# A helical minibinder against RuvC

A tyrosine in a loop is the only aromatic residue of this site, which otherwise consists largely of a helix and the loop that follows it. The target is bacterial RuvC, the endonuclease that resolves Holliday junctions, and the binder is an 87-residue miniprotein. All structures and binding outcomes here come from computational prediction, with no assay behind them.

Target sequence: MFVLGIDPGLTTTGYAVVTAQEVAAIGVIRTQVGLPIPERLLEIYRDVTALIREHAPSVMAIERVFVNRNLQTAMSVVRASGTAMLAAAAAGIPVLEYTPSKVKAAVAGYGNATKGQVQRMVALRMGLAEVPSPPDAADALAVALCHLQEDGLRRRLP

Starting binder: DKEDRRRVRKVAKLFRKWYRGSLIEYRRLRRQYRRAKNGKDRRRIRRQIRDTARFMRNLVFHFLQFLRRIRRRQRRRRRRRRRRRRR

The predicted pose of the binder on its target:
């Protein structure tokens, strides 16, 4: 059973298709910066749909958007996030959202972990020879691992 | 088997690098804690020390789990080869 992890972004969306022991796919979706926003979102939709068709994941795990100081960046992430969720819904796949602090706690052991600590831990947990690059791919892997950990706990607890 | 050894070497190299870097940070934070003059700074640094120690323990745990997975693969390969040789 594969989990599709998504780190949404308008220019770059990270993805990872994983089990607890195997990375089946990992990478990024890059949109063409010169296109209007709706066409860039269509690129994300099509690529996420293709990933779902190819790998048949049972669930999408996506990082919940957290509004920080930069509203323009937050808006771009929300648009990409909604597009990825739409692709999952169209394919009949449930979507679970995880906060940034939840992902960090699950992967690195505490919620205030640096991005670098999270990225290093995902590489070690999956036995990778290096941290996945670009960072968006490593972040998507972290979201997927967060889901696998949280799902395993739910199944054990009544 | 040859691939497993190469993979173990690469992962072990990363583990040692990251553990050493975290240990250096841990020692730095302990020095800062001894020099801290107010309670707010001391509480902040104490949290950072605990977090760094937790990260280090998690590095060790997951590296050992990786090694266990490799050993399991090697044992399964040995069992399959013994079964083939009996036939």
């Amino acid at each position: 059973m594969f989990v599709l992890g998504i780190d949404p972004g308008l220019t770059t969306t990270g993805y990872a298709v994983v089990t607890a022991q195997e990375v089946a796919a990992i990478g990024v979706i890059r949109t063409q910066v010169g296109l209007p926003i709706p066409e860039r979102l269509l690129e994300i939709y099509r690529d996420v749909t293709a990933l779902i068709r190819e790998h048949a994941p049972s669930v999408m795990a996506i990082e919940r958007v957290f509004v920080n100081r930069n509203l323009q960046t937050a808006m771009s992430v929300v648009r990409a996030s909604g597009t990825a969720m739409l692709a999952a819904a169209a394919a009949g796949i449930p979507v679970l959202e995880y906060t940034p602090s939840k992902v960090k706690a699950a992967v690195a052991g505490y919620g205030n972990a640096t991005k670098g600590q999270v990225q290093r831990m995902v590489a070690l947990r999956m036995g990778l020879a290096e941290v996945p690059s670009p960072p968006d791919a490593a972040d998507a892997l972290a979201v997927a691992l967060c889901h696998l950990q949280e799902d395993g706990l739910r199944r054990r607890l009544p | 088997d040859k691939e497993d050894r190469r993979r173990v070497r690469k992962v072990a190299k990363l583990f040692r690098k990251w553990y050493r870097g975290s240990l250096i940070e841990y020692r730095r934070l302990r020095r800062q804690y001894r020099r801290a003059k107010n309670g707010k700074d001391r509480r902040r640094i104490r949290r950072q020390i605990r977090d760094t120690a937790r990260f280090m323990r998690n590095l060790v745990f997951h590296f050992l789990q990786f090694l266990r997975r490799i050993r399991r693969r090697q044992r399964r390969r040995r069992r399959r080869r013994r079964r083939r040789r009996r036939r």

Each variant is built on the incumbent, the best design so far, and compared with it.

## The G127 loop and the R120 flank

The first variant combines R7->E and F66->L. Binder R7 hydrogen-bonds to the backbone of target M126 and G127, and F66 rests against G127. This variant is predicted to bind much worse. E7 finds no stable partner, and L66 only grazes target L124. Glutamate cannot donate hydrogen bonds to carbonyls as arginine does, though either replacement could be responsible.

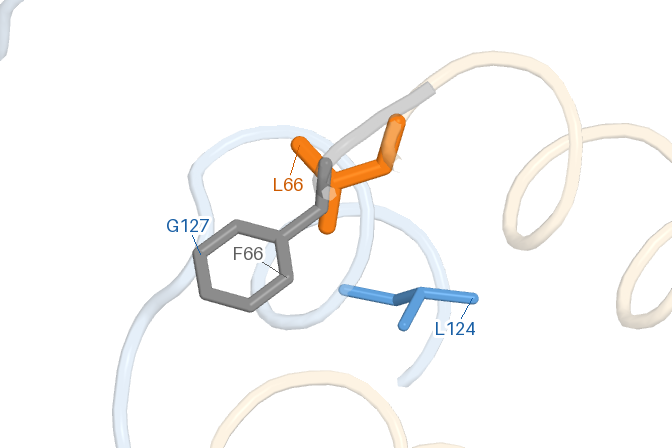
F66->L near target L124 and G127, with the old side chain gray, the new one orange and target residues blue. These views use one predicted model apiece and draw its polar contacts as dashes; only those that persist from model to model count as bonds in the text.

W18->Y changes a ring that lies against target R120, A123 and V131. Predicted affinity falls. Y18 keeps only R120, and binder R7, K10 and F15 also lose contacts. A hydroxyl may be poorly suited to this largely nonpolar patch.

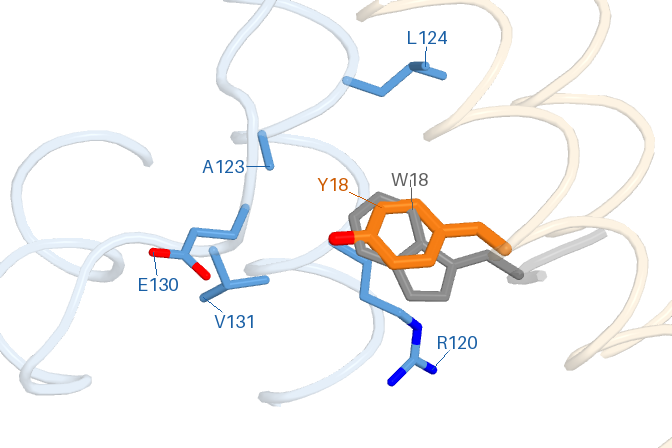
W18->Y among target R120, A123, L124 and V131.

## Around Y110 and Q117

D51->F replaces an aspartate that sits against the loop tyrosine, target Y110. In the model, this variant associates less readily than the incumbent. F51 still touches Y110, so the contacts offer no explanation; a greasy ring may simply be too exposed here.

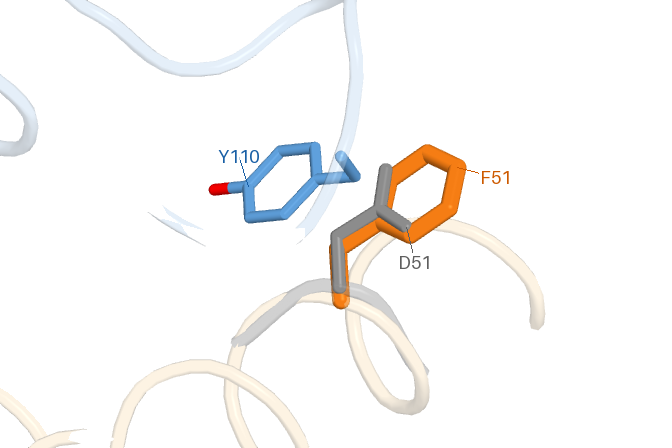
D51->F beside target Y110.

F55->Y adds a hydroxyl to a ring lying on target Q117 and M121. Here the prediction is better binding, and the variant becomes the incumbent. Y55 keeps that packing, reaches target A108 and hydrogen-bonds to the backbone of Q117. The hydroxyl probably anchors a ring that already fits.

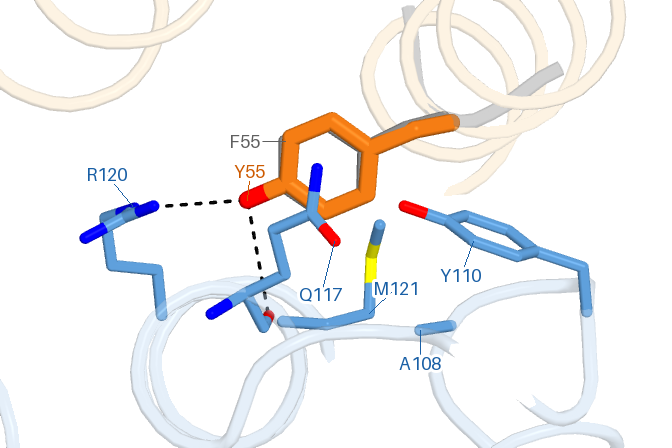
F55->Y with target A108, Q117 and M121.

## Along both binder helices

L14->V shortens a side chain touching target A129. Computed affinity is essentially maintained, and the incumbent stays. V14 still reaches A129, suggesting that a smaller aliphatic group suffices.

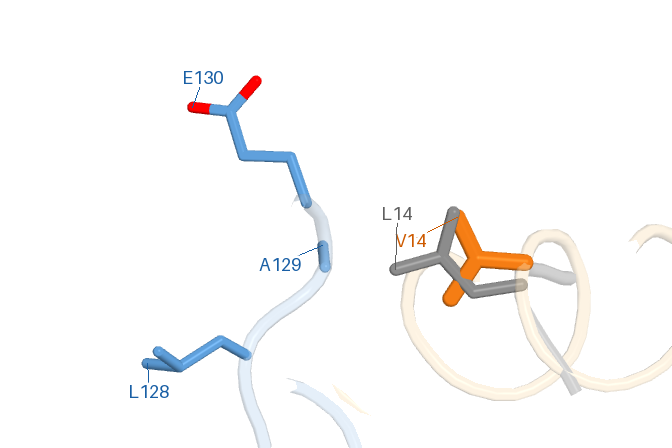
L14->V beside target L128, A129 and E130.

Next, W18->E accompanies Y55->N. In the incumbent, W18 touches target R120 and V131, while Y55 spans A108, Q117 and M121. The pair is predicted to associate far less readily. E18 forms a salt bridge with R120 but leaves V131, and N55 touches only target Y110. The new charge pair apparently cannot make up for the lost rings, whose separate contributions are unresolved.

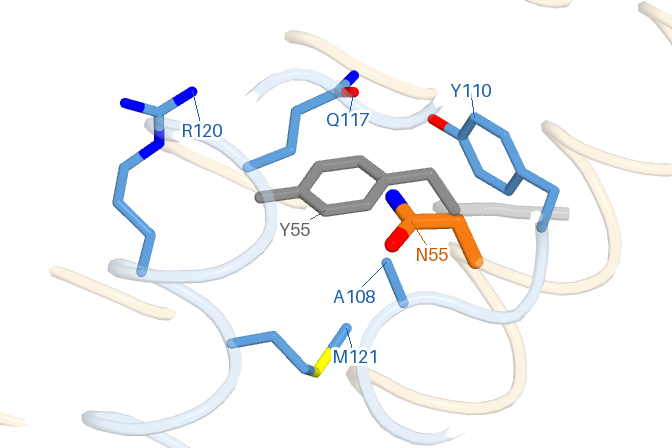
Y55->N near target A108, Y110, Q117 and M121.

D51->N neutralizes the residue against target Y110, while F61->Y changes one with no lasting target contact. The model has this variant binding about as well, so neither replacement is kept. N51 stays on Y110, and Y61 remains unengaged, consistent with little changing at the interface.

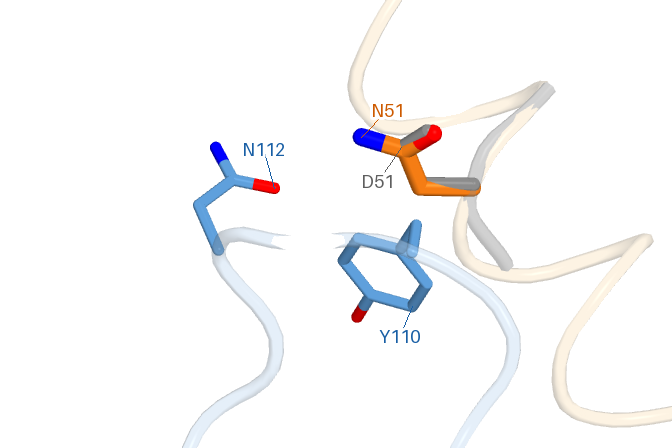
D51->N beside target Y110 and N112.

L59->I alters a leucine nestled against target M121 and L124. Predicted affinity decreases. I59 loses M121, and binder F15 comes away from L124. Branching nearer the backbone probably gives the wrong shape for this hydrophobic center.

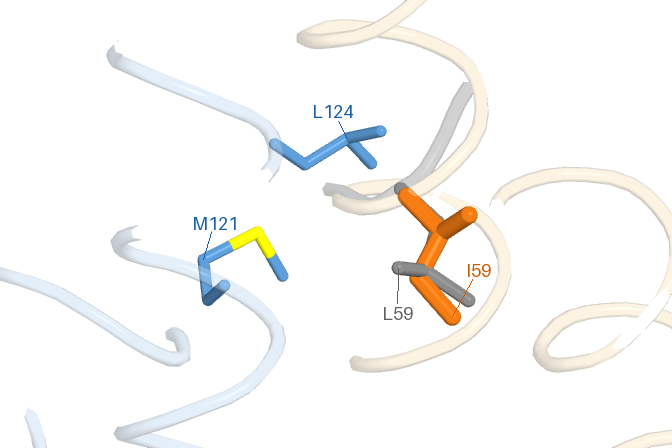
L59->I against target M121 and L124.

H62->E puts an acid where histidine contacts target M121 and R125. This variant is expected to associate less readily than the incumbent. E62 keeps those neighbors and forms a salt bridge with R125, but binder Y55 loses its hydrogen bond and F63 leaves target L124. The charge pair may come at the expense of the surrounding fit.

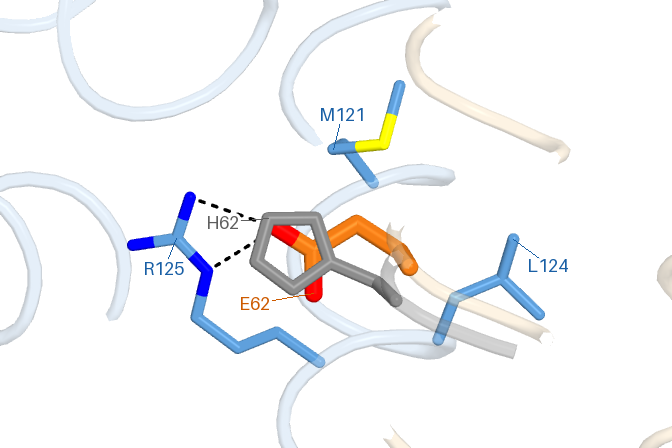
H62->E with target M121, L124 and R125.

D51->N now appears alone, again at the contact with target Y110. Binding is predicted to be about the same, leaving the incumbent in place. N51 preserves the contact, so the negative charge seems dispensable.

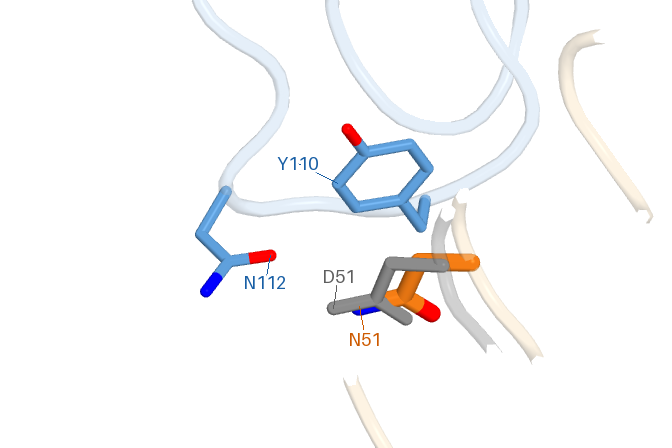
D51->N on its own, near target Y110 and N112.

## The M121 and L124 patch and its borders

L59->Y and F63->L come together; both original residues touch target L124, and L59 also meets M121. Computed affinity drops sharply. Y59 extends to target R120 and L63 keeps L124, but binder F15 loses L124, F18's future position, still W18, loses V131, and R7 loses its bond to M126. Repacking the center may displace the first helix, although neither replacement can be singled out.

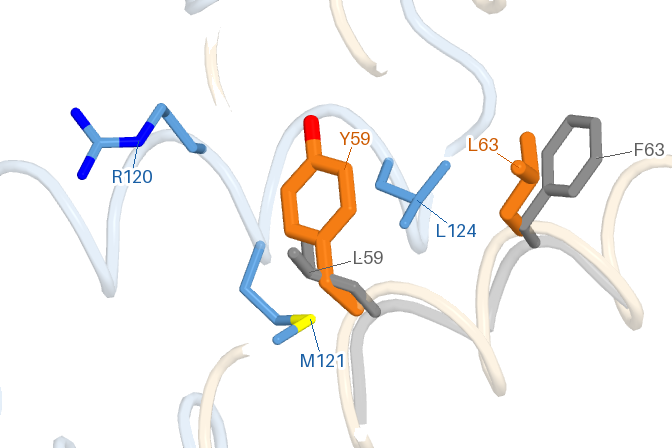
L59->Y and F63->L against target R120, M121 and L124.

D51->F returns at the contact with target Y110, this time with Y55 present. The variant is modelled as associating less readily. F51 stays on Y110, and binder R54 gains a hydrogen bond to the backbone of target G109. Again, the contacts do not account for the loss.

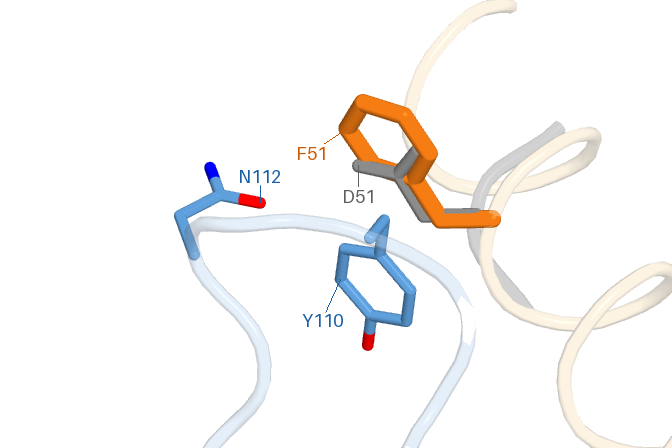
D51->F near target Y110 and N112.

K10->E reverses a charge lying against target A129, and Y55->S removes the ring from A108, Q117 and M121. The prediction is much worse binding. E10 hardly reaches A129, while S55 merely brushes target Y110, Q117 and M121. Serine is probably too small to cover this surface, but the charge reversal may contribute too.

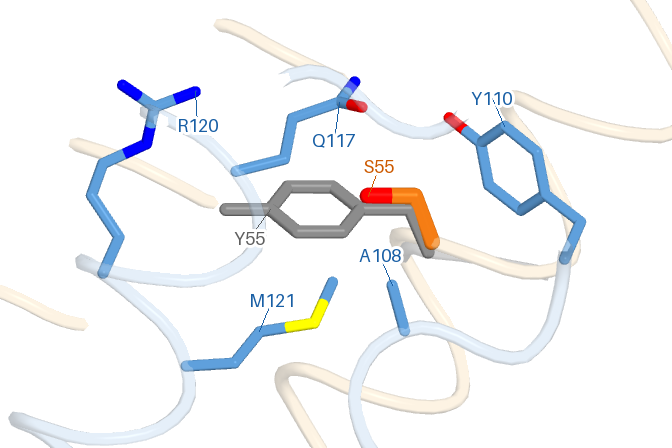
Y55->S near target A108, Y110, Q117 and M121.

V11->L enlarges a residue on target G127, alongside D51->T at target Y110. Predicted affinity goes down. T51 keeps its contact and L11 additionally reaches target L124, but binder R7, L14 and F15 each lose a contact. Leucine may crowd the first helix, though threonine, a poor helix former, could share the blame.

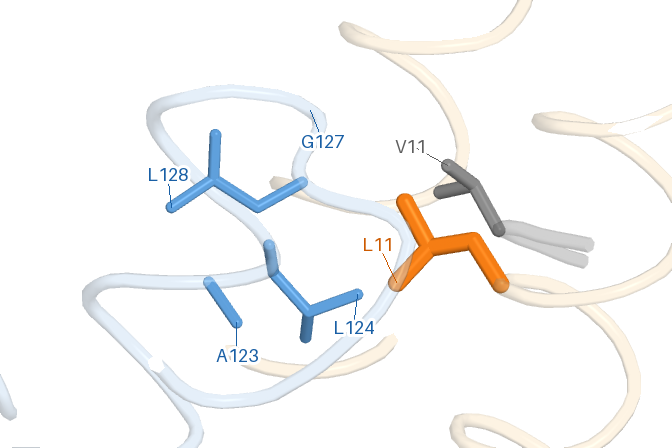
V11->L beside target A123, L124 and G127.

R7->Y replaces the arginine bonded to the backbone of target M126 and G127, and F63->L trims a ring on target L124. This variant is predicted to associate far less readily. Y7 lies on G127 and hydrogen-bonds to it, but M126 is released and binder V11 leaves G127; L63 still touches L124. A poorer grip on the loop and a smaller hydrophobic surface are both plausible causes.

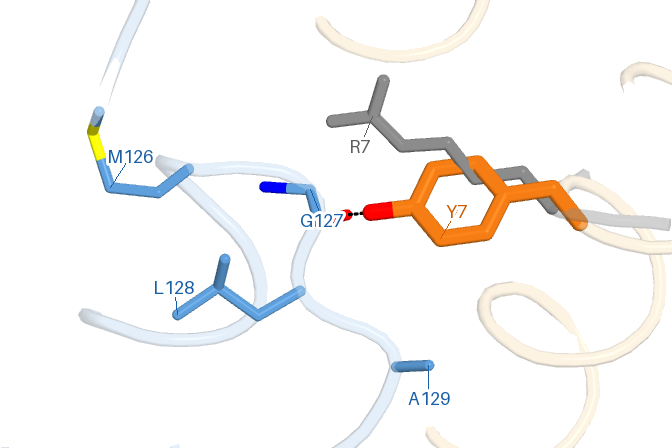
R7->Y beside target M126, G127 and A129.

## The R120 and Q117 edge

W18->F changes the ring on target R120 and V131, while S22->E changes a serine with no persistent target contact. The model has this pair binding better, and it becomes the incumbent. F18 retains both neighbors, and E22 hydrogen-bonds to target Q117 and forms a salt bridge with R120. This acid adds polar contacts while an aromatic ring stays in place, which may explain the gain, but neither replacement is tested alone.

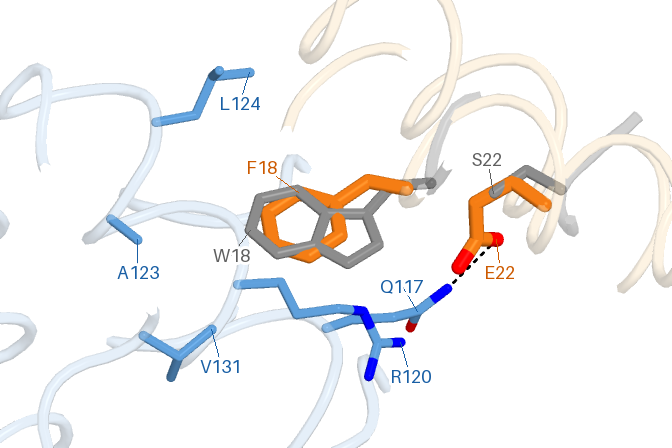
W18->F and S22->E with target Q117, R120 and V131.

## What this surface asks of a binder

The best design overall carries W18->F, S22->E and F55->Y. It is predicted to bind far better than the starting design, with a confidently modelled interface.

Final binder: DKEDRRRVRKVAKLFRKFYRGELIEYRRLRRQYRRAKNGKDRRRIRRQIRDTARYMRNLVFHFLQFLRRIRRRQRRRRRRRRRRRRR

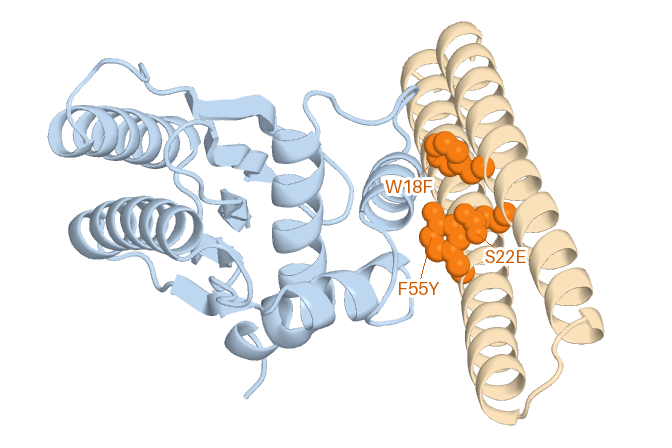
The final complex, with the target pale blue, the binder pale orange and side chains that differ from the start as orange spheres.

The predictions favor a hydrophobic center on target M121 and L124, built from binder F15, L59 and F63, with histidine at 62 alongside. Tyrosine at binder position 55 has the clearest support, combining packing with a hydrogen bond to the target backbone. Near target R120, they favor a ring without a hydroxyl at 18, with phenylalanine there and glutamate at 22 supported as a pair.

At the target's G127 loop, binder R7, K10, V11 and F66 look worth keeping, although they are only changed in combination with other replacements. Binder position 14 accepts leucine or valine, and 51 accepts aspartate or asparagine.

The predictions argue against phenylalanine at 51, isoleucine at 59, tyrosine at 18 and glutamate at 62, and, less directly, against small polar residues at 55. A salt bridge to one of this target's arginines appears useful only when the neighboring fit survives.